Side-chain replacements in a minibinder against a Fur family nickel uptake regulator

The target was a Fur family nickel uptake regulator from Actinomycetes, or possibly one domain of it: METRPAPEATAEPADGGPSALRRTLHQRGLRMTPQRQLVLDAVRDLGHATPEQICTRVQSAAPAVNITTVYRTLDLLERIGLVRHTHLGHGAPTYSEQEHQHVHLVCHSCGKVTESPTDLMDGLAARLLAESDFVLDPSHVALSGRCRGCRDEEEEQS

The starting design was an 82-residue minibinder: QQYEEDEEEEEDEEDLELLRRYFYKILRLIREFANASGGGVGSRVRRRHIIYEIQDYYRRFYYIYRDLQERRRRRRRRRRRQ

The two are predicted to dock like this:
């Protein structure tokens, strides 16, 4: 499934590249900078990443960029709707592109994180709203369990 | 030089707005933590997540504040030399 550009763009849809970022920033009266593009590219390339991981990726192209610049840029990108963060457990937040919001399935045996579409939570979300008057944000959900591989290894051992 | 100082003043304003936003977000999270009740697993998980968010915004606040203060100090030194 191809990613779609920010809601404003009408041109090259699967292109979340420099043109789409520039247009979104321009529409909001903000300047395009190489650092902002590098941060967005790093989020896209990594899929899900902490600010430290993003900073390391950006530094491969621009060694002078520091973690504070990464935080400023991520805050900007999140405010304009291009990225979102979630806490997948303890530690620093994980950022992903807005169009790729997923529910995270964490294997407590091997630590693998599998991504599932947010509509996996639709039934639960509807019940939470109806029964508890609570609006679930499915992009801030992490579910613990065991992956197929870990369950298969246990069956083979028996 | 004059254009550089104008850009720095704009960056200061952006940083001040960011610091205000982080400050109010932290206050909201503290209120949510205090209002989280019960001894059940759901309440403890929720409180733990609120703490992680507070820690994250505090870290962001500290980094931005430090850069802002350093930039202001450098600008004051340049003005005194002129």
């Amino acid at each position: 499934m191809e990613t779609r550009p920010a809601p404003e763009a009408t041109a090259e849809p699967a292109d979340g590249g420099p043109s789409a970022l520039r247009r979104t920033l321009h529409q909001r009266g903000l300047r395009m900078t190489p650092q902002r593009q590098l941060v967005l590219d790093a989020v896209r390339d990594l899929g899900h990443a902490t600010p430290e991981q993003i900073c390391t990726r950006v530094q491969s192209a621009a060694p002078a960029v520091n973690i504070t610049t990464v935080y400023r840029t991520l805050d900007l990108l999140e405010r304009i709707g291009l990225v979102r963060h979630t806490h997948l457990g303890h530690g620093a937040p994980t950022y992903s592109e807005q169009e790729h919001q997923h529910v995270h399935l964490v294997c407590h045996s091997c630590g693998k994180v599998t991504e599932s579409p947010t509509d996996l939570m639709d039934g639960l979300a509807a019940r939470l709203l109806a029964e508890s008057d609570f609006v679930l944000d499915p992009s801030h959900v992490a579910l613990s369990g065991r992956c197929r591989g870990c369950r298969d290894e246990e069956e083979e051992q028996s | 030089q004059q254009y550089e100082e104008d850009e720095e003043e704009e960056e200061d304003e952006e940083d001040l707005e960011l610091l205000r936003r982080y400050f109010y977000k932290i206050l909201r999270l503290i209120r949510e933590f205090a209002n989280a009740s019960g001894g059940g697993v759901g309440s403890r998980v929720r409180r733990r997540h609120i703490i992680y968010e507070i820690q994250d915004y505090y870290r962001r606040f500290y980094y931005i504040y430090r850069d802002l203060q350093e930039r202001r100090r450098r600008r004051r030194r340049r003005r005194r030399r002129q």

The site had two parts. A helical stretch of the target presented Ile67, Thr68, Tyr71, Arg72, Asp75 and Arg79, while nearby strands and loops supplied His85, His87, His90, Pro93 and Tyr95. Binder helix 1 lay against the charged residues of the helical part, and binder helix 2 spanned both parts. All structures and outcomes here were computed, and binding was never measured.

The first candidate, Y22H+I64K, was predicted to bind more weakly than the start and was dropped. Binder Tyr22 in helix 1 had rested against target Asp75, and binder Ile64 in helix 2 against target Arg72. The variant could not be placed reliably, so its contacts were unknown. Lysine beside an arginine may have caused repulsion, but either replacement could have been responsible.

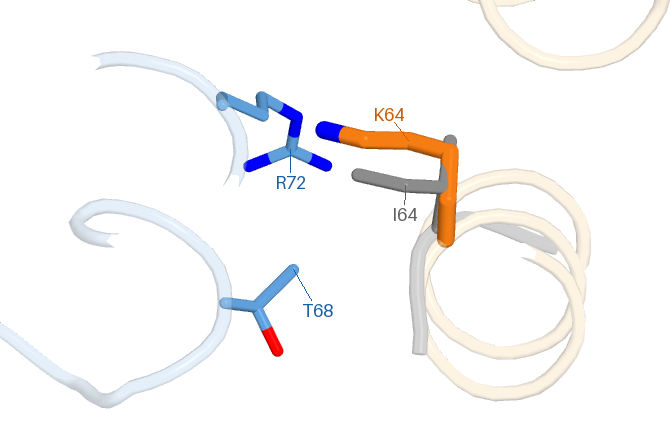
I64K overlaid on the earlier design's pose near target Thr68 and Arg72, with the old side chain gray, the new one orange and target residues blue. Each close-up shows one of several predicted models, with close polar atoms joined by dashes; only those that persist from model to model count as bonds in the text.

With R21Y+R59G, computed binding went down. Binder Arg21 in helix 1 had formed a salt bridge with target Asp75, despite lying against the like-charged target Arg79. Binder Arg59 in helix 2 had only grazed target Tyr71. No dependable geometry emerged to explain the loss, though tyrosine cannot form that bridge and glycine tends to destabilize helices.

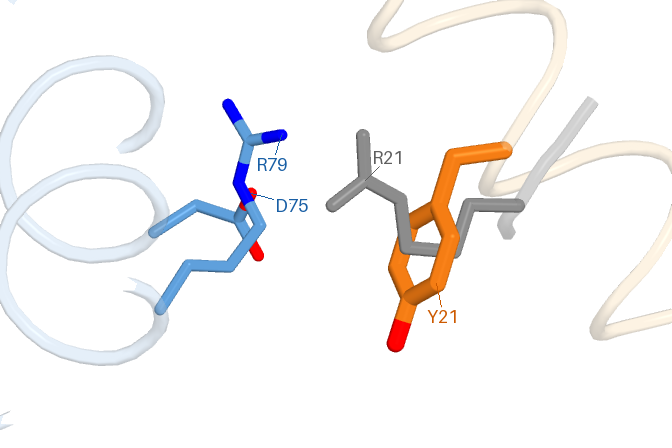
R21Y with target Asp75 and Arg79.

R21L+Y57V also weakened the modelled interaction. It removed the same charged partner of target Asp75, along with binder Tyr57 in helix 2, which had brushed target His85. The variant's position was uncertain, so I could not tell what either new side chain touched.

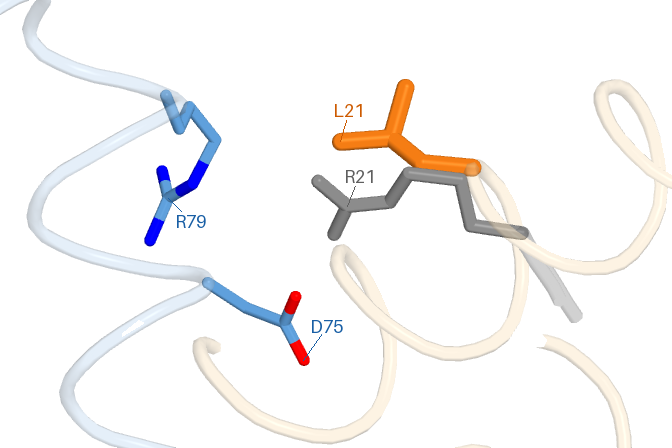
R21L beside target Asp75 and Arg79.

For R21Y+I64Y the predicted effect was negative, and the start remained the best design so far. Binder side chains facing target Asp75 and Arg72 both changed, and again the complex was poorly defined. The repeated losses suggested that binder Arg21 was useful, although it was never replaced alone.

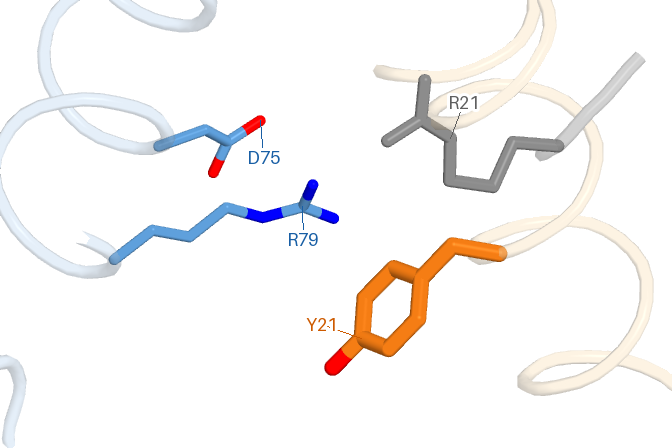
R21Y shown against target Asp75 and Arg79.

D67N left computed binding about the same and was not kept. In binder helix 2, Asn67 still touched target Thr68 but lost the aspartate's salt bridge to target Arg72. Binder Glu11 picked up a bridge to that arginine, which may have compensated.

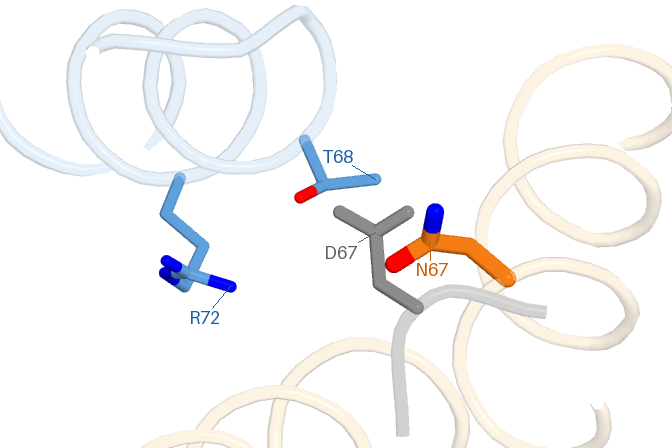
D67N with target Thr68 and Arg72.

E11R+I64L made little predicted difference and was set aside. Binder position 11 in helix 1 had no lasting contact as glutamate or arginine, while binder Leu64 leaned on target Thr68 instead of Arg72. The salt bridge to target Asp75 passed from binder Arg21 to Arg60, and binder Leu18 lost touch with that aspartate. Binder Tyr52 and Glu53 gained contacts with target His87 and His85, respectively, so gains and losses perhaps cancelled.

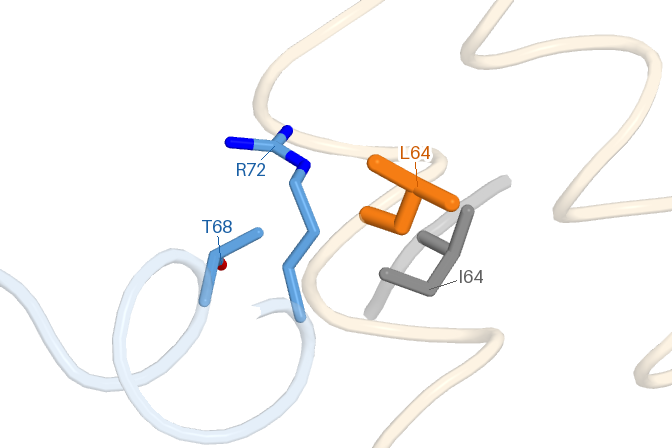
I64L near target Thr68 and Arg72.

L18Q+R59F was predicted to bind more weakly, so the start stayed in place. Binder Leu18 in helix 1 had lain against target Arg72 and Asp75, whereas binder Arg59 had scarcely met target Tyr71. Polar glutamine may have packed less well than leucine, but without a trustworthy complex the cause remained open.

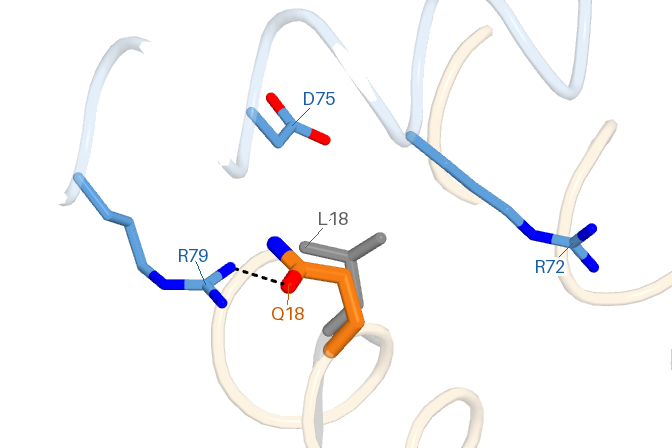
L18Q with target Arg72, Asp75 and Arg79.

H49Y+Y52L was predicted to bind far more tightly and became the best design so far. In binder helix 2, His49 had hardly reached target His87, and binder Tyr52 had lain on target Gly89 and His90. Afterwards both new side chains packed against target His87. Further along, binder Glu53 gained a hydrogen bond to target His85, binder Arg59 settled against target Tyr71, and binder Arg60 bridged to target Asp75, which binder Leu18 no longer touched. An aromatic ring and a leucine plausibly gave the histidine a snug surface and seated the whole helix better, but the gain belonged to the pair.

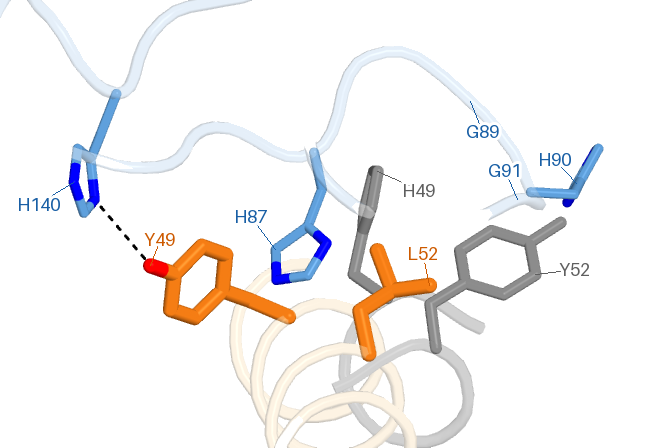
H49Y+Y52L with target His87, Gly89, His90, Gly91 and His140.

R60L sent computed binding sharply down and was discarded. Binder Arg60 in helix 2 had rested on target Tyr71, formed a salt bridge with target Asp75 and hydrogen bonded to target Tyr95. Leucine kept only the packing. Binder Tyr49 and Glu53 also lost their contacts with target His87, although binder Asp56 gained a hydrogen bond to it. Arginine's long reach and charged tip probably anchored the helix across both parts of the site.

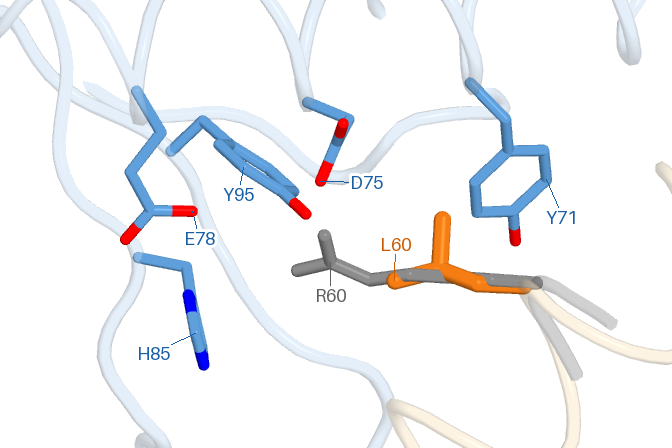
R60L among target Tyr71, Asp75, Glu78, His85 and Tyr95.

With D56V the modelled interaction got stronger, and the replacement was carried forward. Binder Asp56 in helix 2 had touched target Pro93, while valine touched both that proline and target His85. A compact nonpolar side chain likely suited these rings better than a carboxylate, which is costly to shield from water.

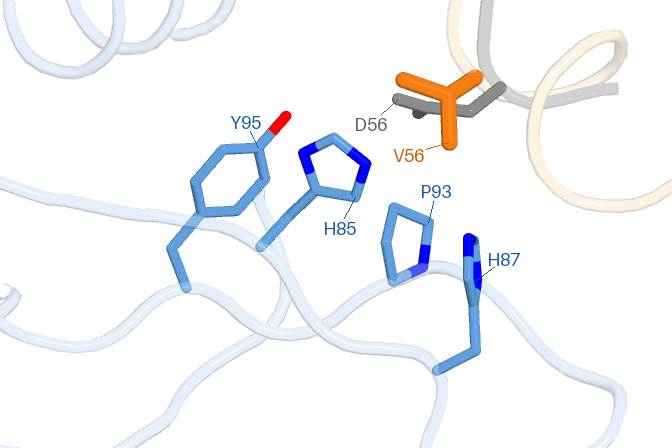
D56V near target His85, His87, Pro93 and Tyr95.

Y49R+R71Q had a negative predicted effect and was dropped. Binder Arg49 lost the tyrosine's packing against target His87. Later in helix 2, binder Gln71 removed a positive charge from beside target Arg72 but made no stable contact. The lost packing seemed to outweigh any relief of repulsion, though the two were not separated.

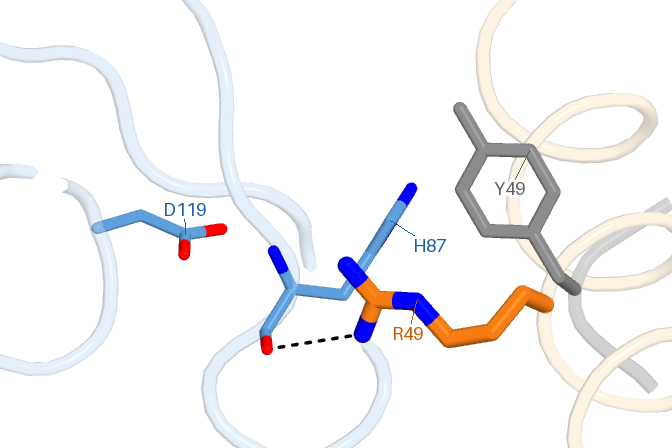
Y49R with target His87 and Asp119.

V45A+R46L left the modelled interaction essentially unchanged and was not retained. Neither position, early in binder helix 2, held a consistent target contact before or after. A hydrogen bond from binder Arg48 to target His90 disappeared, apparently at little cost.

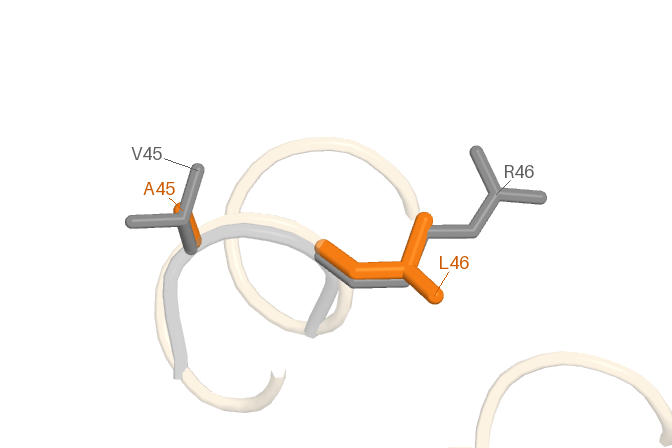
V45A+R46L, with no target residue near enough to draw.

R59E was about neutral for predicted binding, so arginine stayed. Binder Arg59 had only skimmed target Tyr71 and Ala92, whereas glutamate packed against that tyrosine and hydrogen bonded to it. The bond from binder Arg48 to target His90 was lost here too. The position appeared to tolerate either charge.

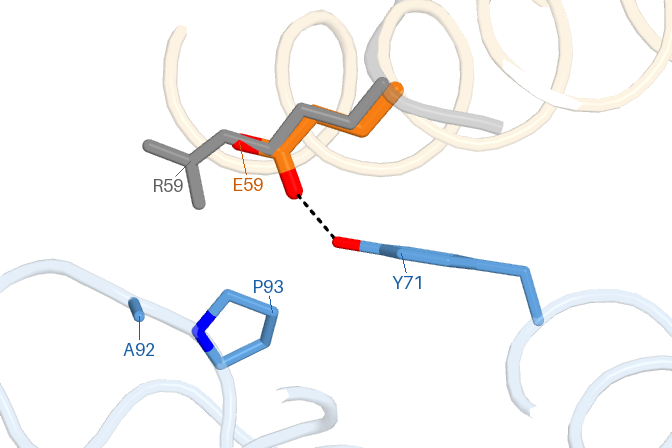
R59E beside target Tyr71, Ala92 and Pro93.

With E11Q+Y63V, computed binding went up, giving a new best design so far. Binder Gln11 lay against target Arg72, where glutamate had made no lasting contact. In helix 2, binder Val63 kept the tyrosine's contacts with target Thr68 and Tyr71 but gave up target Ile67. Binder Arg60 added a hydrogen bond to target His85. The smaller side chain may have let the helix settle closer, but neither replacement was tested alone.

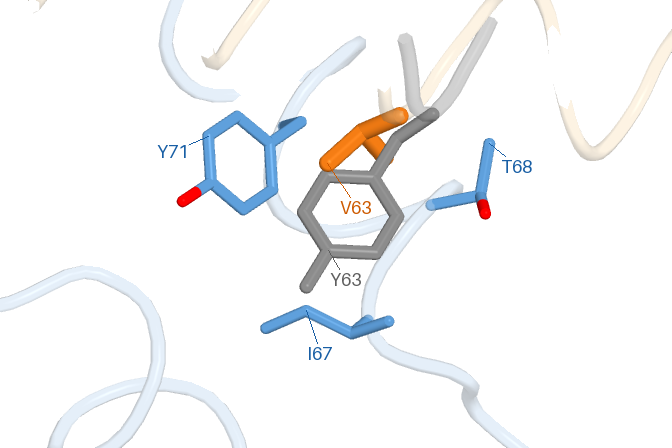
Y63V with target Ile67, Thr68 and Tyr71.

E4Q+V45A produced no clear change in computed binding and was set aside. Binder position 4 in helix 1 and position 45 in helix 2 lacked persistent target contacts with either side chain.

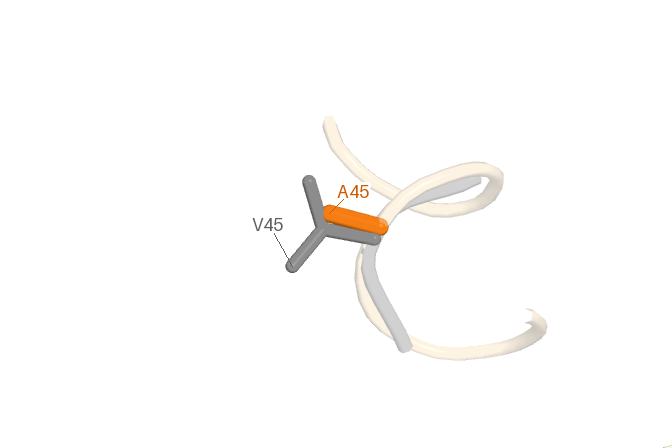
V45A, with no target residue within drawing distance.

Y3Q+V45A was predicted to bind about as tightly as the best design so far and was not kept. Neither binder position 3, near the beginning of helix 1, nor position 45 engaged the target steadily before or after, which probably explained the result.

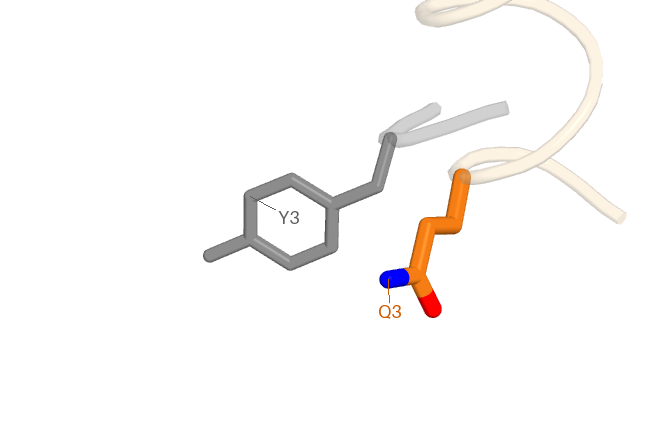
Y3Q, with no target residue close enough to show.

The best design overall carried E11Q+H49Y+Y52L+D56V+Y63V. Its interface was modelled with confidence, and it was predicted to bind far more tightly than the start. Its sequence was: QQYEEDEEEEQDEEDLELLRRYFYKILRLIREFANASGGGVGSRVRRRYIILEIQVYYRRFYVIYRDLQERRRRRRRRRRRQ

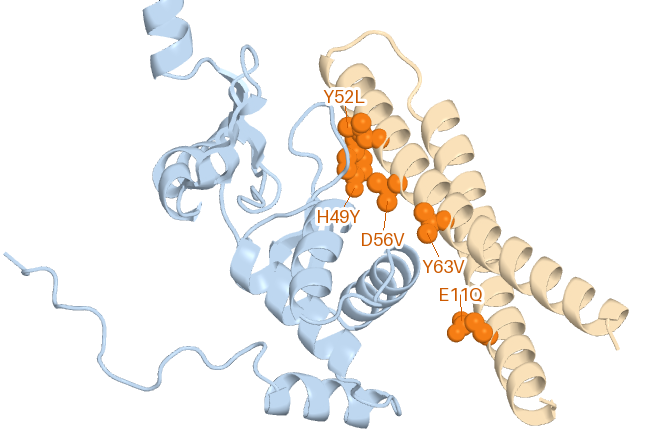
The final complex, with the target pale blue, the binder pale orange and side chains that differ from the start as orange spheres.

The predictions favored a binder whose helix 2 combined nonpolar packing with a charged anchor. That meant an aromatic ring at binder position 49 and leucine at 52 against target His87, and a small hydrophobic residue at 56 against target His85 and Pro93. Binder Glu53 hydrogen bonded to both histidines. Binder Arg60 was the clearest requirement, finally reaching target Tyr71, Asp75, Glu78, His85 and Tyr95. Binder Val63, on target Thr68 and Tyr71, was favored together with binder Gln11, which joined binder Asp15, Ile64 and Asp67 around target Arg72.

The predictions argued against leucine at binder position 60 and, less directly, arginine at 49. Replacing binder Leu18, Arg21 or Tyr22, or putting lysine or tyrosine at 64, also looked risky, though that evidence came only from paired replacements with uncertain structures. Changes at binder positions 3, 4, 45 and 46, off the interface, brought no predicted benefit.